A tryptophan sits partway along one helix of this target, a VapC toxin family PIN domain ribonuclease from an unclassified Bacteroidota. An arginine lies a turn before it, a leucine and a histidine about a turn after, and neighbouring helices complete the site. The binder was a 117-residue nanobody, numbered here sequentially along its chain, without an antibody numbering scheme. All structures and outcomes were computed, and none was confirmed by experiment.

The target sequence: MTYGFDTGFFYRLLDNPDAEAHVREIWAEVLHGTATGVLSFLVCFELYRHGLRGSLPREQTETLVADLPKACRVTPVSSLARCERTARLAHGNGLSMADAFILEAALDHRAERIYTTDADMQRYEGDDLEIVLL

The starting nanobody: QVQLQESGGGLVQAGGSLRLSCAASGSIDRNYVIGWYRQAPGKQRELVAVIVNGRTHYADSVKGRFTISRDNAKNTVYLQMDSLRPEDTAVYYCNAINLRNIVKHYWGQGTQVTVSS

The two are predicted to dock like this:
């Protein structure tokens, strides 16, 4: 199984000393290698910003983000072709820039699901992956 | 600091059963996930089973034969191994991973399981 994640997933993991059971279960699948996690670099960017703003614990957030490449595929924006595809996804589905990059990263890696806290992600109606609202 | 202690290994005939225990102590909380791994001679260590809040996952090679469970009162995770085969012969390790500090893992010392044909 391959899962995409948005920023909100990690926000829930970090914001509460006892993360929700569902969030812990999904994340444990990735850490034990029973699922593959995929992230856009924009997820990492937004998490760093939450740490700098004080909405998440800065040191713990920075430690997690620095280690994410050890557990997940963290994909950069690496070509104009991927930028164009992302722009078309944003335009065609009415998504923000960040949501479109998160969606494109998941599609590029053939993820079966995206776990998100953002209902706007459900505007994507393709049959190729499931949007799971947390 | 988390400490893990495995027990219950031994020698058993093919078709037999064993129950492994992993007692966890120290600063363990709901952000730790406990699982069972095994390593056969000359092979890489592989995941066997994991349990998170009652939900279980198994390697395909053990599905239907092994059952992982947890006793929260004793902070102990069990691996019930039924219908054992010679290919299940390995050192079985308990592992705990921190969900928020993903480089922090703890391993037990391992317990030997030997299945004779």
């Amino acid at each position: 199984m391959t899962y995409g994640f948005d920023t909100g997933f990690f926000y829930r993991l970090l914001d509460n000393p006892d993360a929700e059971a569902h969030v812990r279960e999904i994340w444990a699948e990735v850490l034990h290698g029973t699922a593959t996690g995929v992230l856009s670099f924009l997820v990492c960017f937004e998490l760093y910003r939450h740490g700098l703003r004080g909405s998440l614990p800065r040191e713990q957030t920075e430690t997690l983000v620095a280690d994410l490449p050890k557990a997940c595929r963290v994909t950069p924006v690496s070509s104009l072709a991927r930028c164009e595809r992302t722009a078309r996804l944003a335009h065609g589905n009415g998504l923000s820039m960040a949501d479109a990059f998160i969606l494109e990263a998941a599609l590029d890696h053939r993820a079966e699901r995206i776990y998100t806290t953002d209902a706007d992600m459900q505007r994507y109606e393709g049959d190729d992956l499931e949007i799971v609202l947390l | 600091q988390v400490q893990l202690q495995e027990s219950g290994g031994g020698l058993v005939q093919a078709g037999g059963s064993l129950r492994l225990s992993c007692a966890a102590s120290g600063s363990i909380d709901r952000n730790y996930v406990i699982g069972w791994y095994r390593q056969a001679p000359g092979k890489q260590r592989e995941l066997v089973a994991v349990i998170v809040n009652g939900r279980t996952h198994y390697a395909d090679s053990v599905k239907g034969r092994f059952t992982i469970s947890r006793d929260n009162a004793k902070n102990t995770v069990y691996l019930q191994m039924d219908s054992l085969r010679p290919e299940d012969t390995a050192v079985y390790y308990c592992n705990a991973i921190n969900l928020r500090n993903i480089v922090k893992h703890y391993w037990g010392q391992g317990t030997q399981v030997t299945v004779s044909s």

In the starting model, the binder's CDR3 lay across the tryptophan, W27, and reached the target's L64, D67 and K70. The binder's V33, Y37, V50 and I97 gathered around the target's H32, while R55 in CDR2 formed a salt bridge with the target's E25. A script chose the substitutions, and each variant was built on and compared with the incumbent, the best design up to that point.

R30S/N53D/R100Y likely made the nanobody a much tighter binder than the starting design. All three positions faced the target's R24. In CDR1, R30 had paired with the target's D18 but held a positive charge near R24, whereas serine made a backbone hydrogen bond to that arginine. In CDR2, a glancing asparagine became an aspartate salt-bridged to R24. In CDR3, tyrosine kept a hydrogen bond to the target's L13 backbone, settled against L13 and L14, and bonded to R24 too. The surroundings of R24 plausibly became more welcoming, though no substitution could take sole credit. This variant became the incumbent.

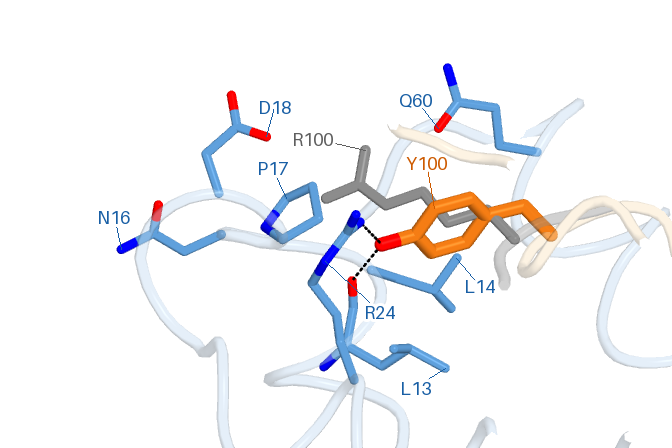
R100Y near target L13, L14 and R24, with the old side chain gray, the new one orange and target residues blue. In every panel, a dashed line is a polar contact in that particular model; the text counts only contacts that most of the models share.

The D53S/N95L variant's engagement with the target likely faded. Leucine at CDR3 position 95 made fuller contact with the target's H32, but serine gave up the salt bridge to target R24, and the binder's Y100 lost its bond to that arginine. The polar losses may have outweighed the added packing.

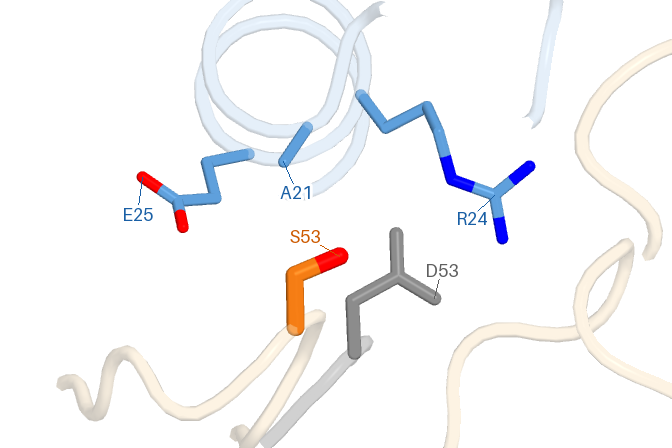
D53S beside target A21, R24 and E25.

With D53L/N101D, predicted affinity fell sharply. Leucine rested against the target's A21 and R24 but could not pair with a charge. In CDR3, D101 still touched the target's T63 while bringing a negative charge close to its D67. Either the lost attraction or the new repulsion could have been responsible.

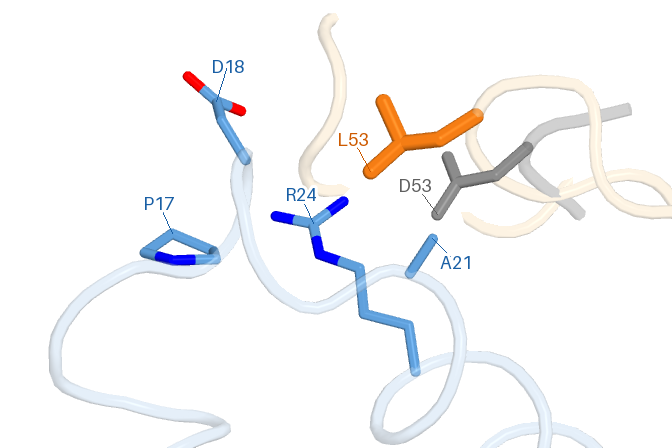
D53L beside target P17, D18, A21 and R24.

The I97V/N101R variant was predicted to associate less readily than the incumbent. I97 in CDR3 had spanned the target's L31 and H32, and the shorter valine reached only L31. Arginine stayed against the target's T63 without forming a salt bridge to nearby D67. The binder's I102 and V103 gained contacts, apparently too little to compensate.

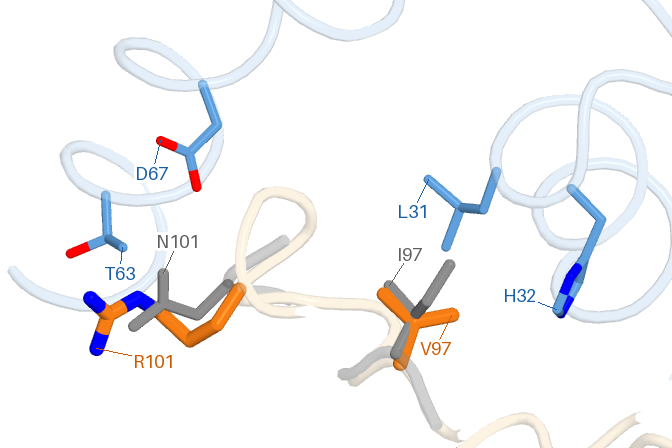
I97V and N101R with target L31, H32, T63 and D67.

Modelled binding under D53S/L99H was severely impaired. The complex could not be placed reliably, so there were no new contacts to read. Besides removing the D53 salt bridge, this variant put a polar ring in CDR3 where leucine had lain against the target's R24, W27 and A28. Since the earlier D53S variant had suffered less, suspicion fell on the histidine.

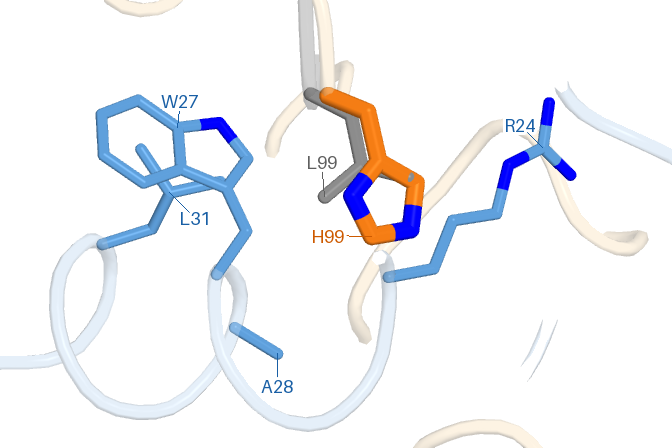
L99H among target R24, W27, A28 and L31.

Per the model, binding after D53S/Y100R moved downward. Serine offered the target's R24 a hydrogen bond in place of a salt bridge. Arginine bonded to the target backbone at L13, N16 and P17, but lacked tyrosine's packing against L13 and L14 and its link to R24. Extra hydrogen bonds did not seem to replace the aromatic ring and charge pair together.

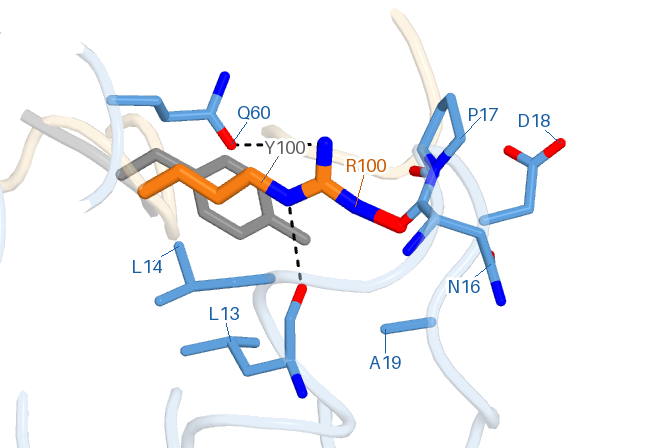
Y100R near target L13, L14, N16, P17 and Q60.

S30N/I97T likely made the nanobody a far looser binder. Asparagine preserved the bond to the target's R24, as a backbone interaction would allow. Threonine, smaller and more polar than isoleucine, lost steady contact with the target's L31 and H32. That made position 97 the likelier culprit, in keeping with the valine variant.

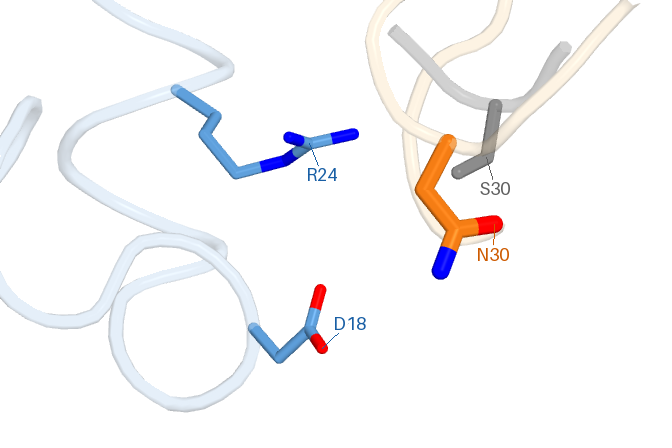
S30N beside target D18 and R24.

The V50G/K104P variant's engagement with the target likely intensified. Glycine at CDR2 position 50 only grazed the target's H32, which valine had pressed against. The binder's H57 now hydrogen-bonded to H32 and met the target's A28 and E29, while binder Y37 and I97 loosened their hold on H32. Neither lysine nor proline at 104 had a lasting target contact, though proline may have stiffened CDR3. The two effects could not be separated, and both substitutions passed into the new incumbent.

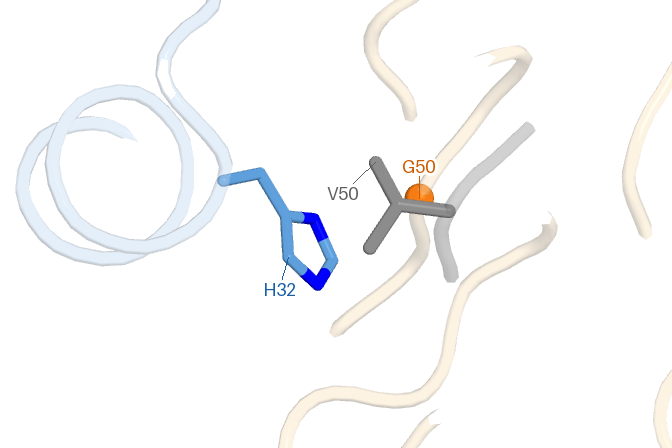
V50G beside target H32.

When the binder carried G35Y/L99K, its expected affinity dropped steeply, and the model found no dependable arrangement for the pair. Tyrosine added bulk at a CDR1 glycine close to the target's H32. Lysine put a positive charge where leucine had met the target's W27 and R24. Crowding and repulsion were both plausible causes.

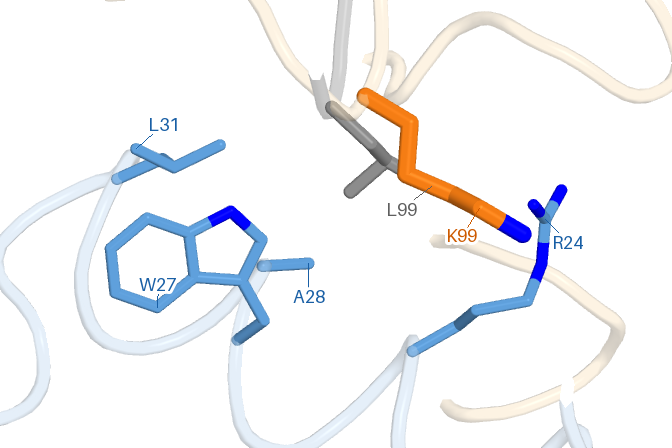
L99K, laid onto the earlier design's pose, with target R24, W27, A28 and L31.

The S30D/G35P/N95D variant was computed to associate far less readily than the incumbent. D30 kept the backbone bond to the target's R24 but gained no salt bridge. Proline leaned on the target's H32, D95 drifted out of contact, and the binder's D53 lost its packing against target A21 and R24. Proline may have distorted the strand beneath, though the contacts singled out no cause.

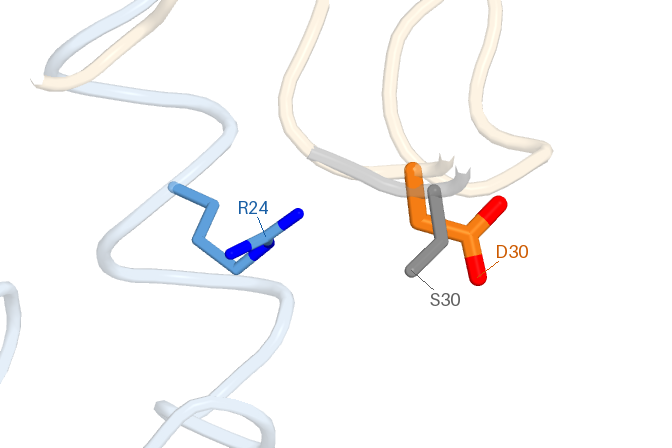
S30D beside target R24.

Predicted binding under L99F/Y100W was badly impaired. Phenylalanine reached the target's L31 but lost leucine's backbone hydrogen bond to W27. Tryptophan shifted toward the target's P57 and T61, abandoning tyrosine's bonds to L13 and R24, and the binder's N31 also let go of R24. Together, the larger rings seemed to push CDR3 out of its hydrogen-bonding position.

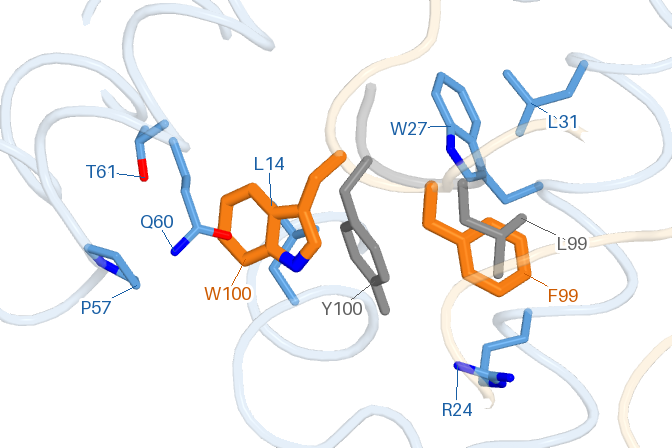
L99F and Y100W with target L14, R24, W27, L31, P57, Q60 and T61.

After D53M/Y58L, modelled binding moved sharply downward. Methionine, like leucine before it, kept contact with the target's A21 and R24 while forfeiting the salt bridge. CDR2 position 58 had no stable target contact in either form. The missing charge was the simplest explanation, although an indirect effect of Y58L remained possible.

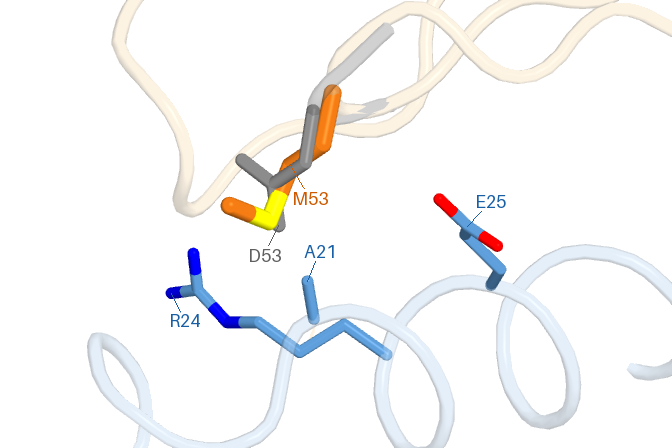
D53M beside target A21, R24 and E25.

G35T/T56K likely left the nanobody a much looser binder. Threonine at 35 merely brushed the target's H32, as glycine had, and lysine at CDR2 position 56 lost a faint contact with the target's E25. The binder's Y37, V52 and D53 each lost some packing, but these modest shifts did not readily explain so large a drop.

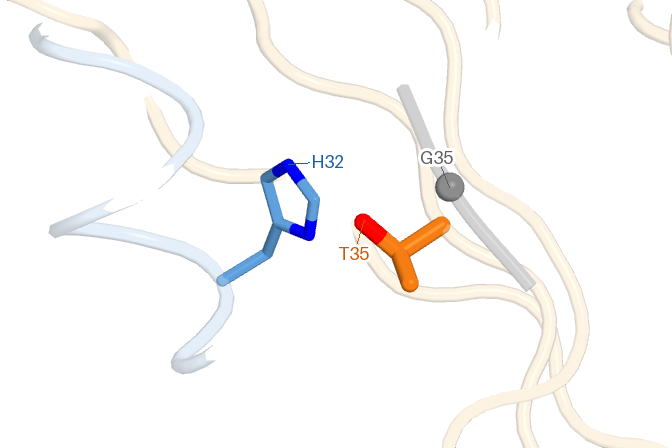
G35T beside target H32.

The Y100F variant's engagement with the target likely weakened. Only a hydroxyl was removed, and the ring still lay against the target's L13, L14 and Q60, now touching P17 as well. The hydrogen bonds to the L13 backbone and R24 disappeared, suggesting that tyrosine's polar tip contributed something packing could not supply.

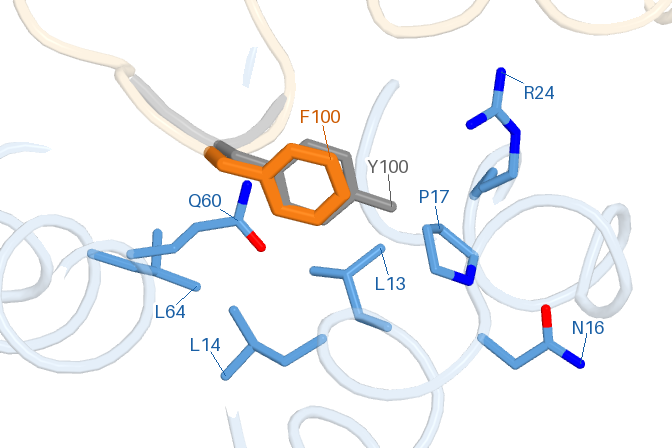
Y100F among target L13, L14, P17, R24 and Q60.

With V33D, predicted affinity plunged, and no trustworthy binding geometry emerged. This CDR1 valine had nestled against the target's A28 and H32. Aspartate is similar in size, but burying a carboxylate against alanine means stripping away its water for little return, which probably explained the loss.

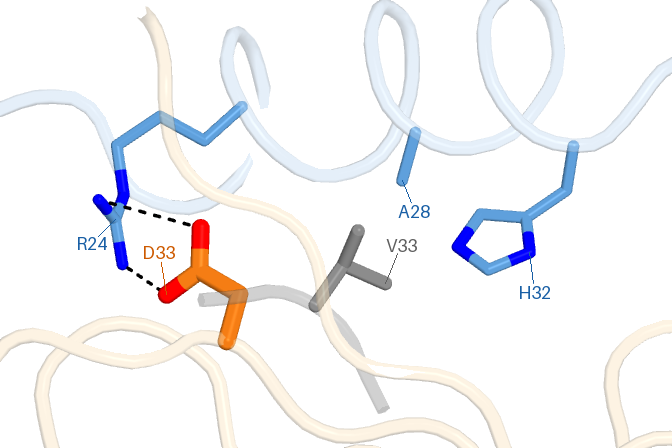
V33D near target R24, A28 and H32.

The D53N variant was predicted to associate much less readily than the incumbent. Asparagine kept aspartate's shape without its charge, and only skimmed the target's R24, losing the salt bridge and the contact with A21. As a lone substitution, it gave the clearest evidence that negative charge mattered here, consistent with the serine, leucine and methionine variants.

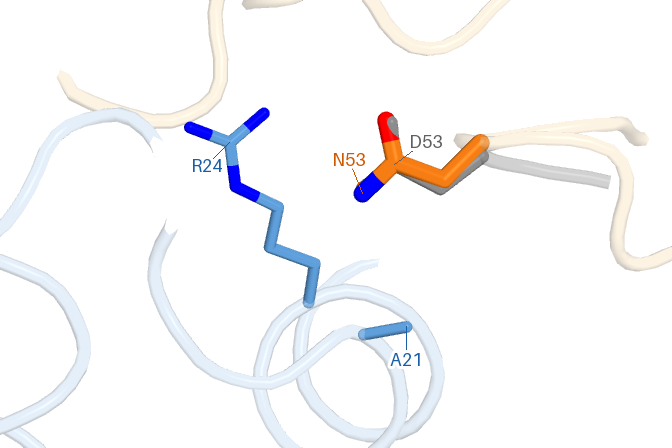
D53N beside target A21 and R24.

Computed binding under L99I was impaired. Isoleucine retained the contacts with the target's R24 and W27, including the backbone hydrogen bond, and added L31. Over in CDR2, however, the binder's D53, R55 and H57 each shed a contact. Branching closer to the backbone may have subtly altered how the nanobody sat.

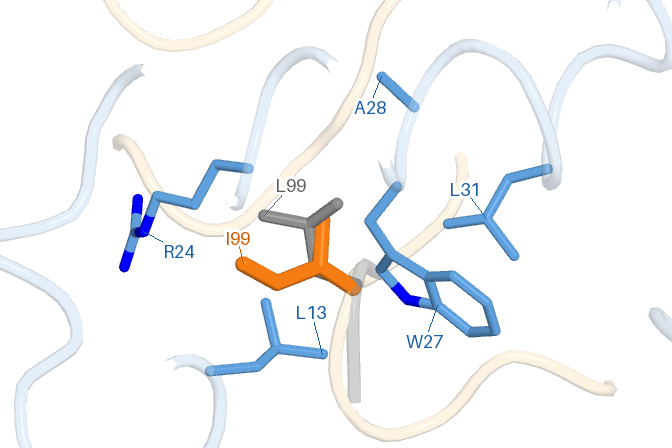
L99I among target L13, R24, W27, A28 and L31.

Per the model, binding after G50T moved upward. Threonine restored packing against the target's H32, the binder's Y37 regained its hydrogen bond to that histidine, and binder I97 touched it again. The binder's H57 gave up the contacts it had acquired alongside glycine. A small side chain here appeared to complete the enclosure around H32, and the substitution was kept.

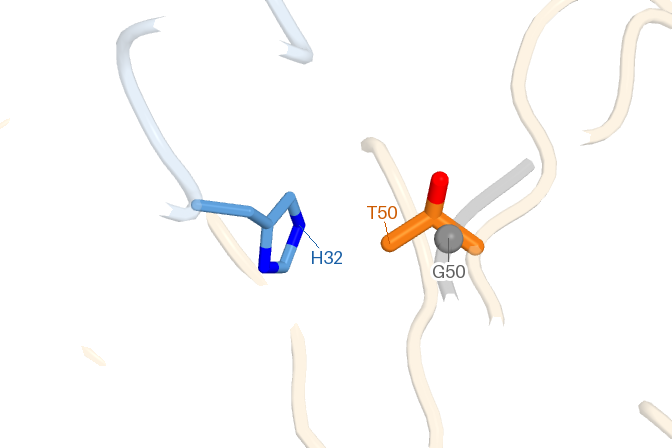
G50T beside target H32.

That variant was the best overall. It carried R30S/V50T/N53D/R100Y/K104P relative to the start and was predicted to bind far better, with a confidently modelled interface.

Its sequence: QVQLQESGGGLVQAGGSLRLSCAASGSIDSNYVIGWYRQAPGKQRELVATIVDGRTHYADSVKGRFTISRDNAKNTVYLQMDSLRPEDTAVYYCNAINLYNIVPHYWGQGTQVTVSS

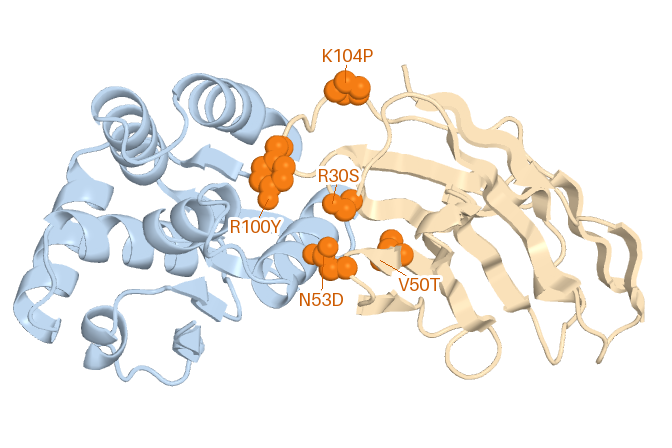
The final complex, with the target pale blue, the binder pale orange and side chains that differ from the start as orange spheres.

The predictions favored a binder that surrounded the target's R24 with complementary partners: aspartate at 53 for a salt bridge, tyrosine at 100 to hydrogen-bond while lying against target L13 and L14, and hydrogen bonds from positions 30 and 31. Along the same helix, they favored compact hydrophobic residues, with leucine at 99 against target W27, valine at 33 against A28 and H32, and isoleucine at 97 across L31 and H32. Threonine at 50 did better than glycine beside H32, supported by the binder's Y37. The binder's R55 paired with target E25, and its I102 and V103 covered the neighbouring helix, though these were never varied. Proline at 104 was carried along without a test of its own.

The predictions disfavored a neutral residue at 53, a charge at 33, removal of the hydroxyl at 100, and even an isomer of leucine at 99. Less certainly, because other substitutions came with them, they also argued against smaller residues at 97, polar or bulky ones at 99, and replacing the glycine at 35.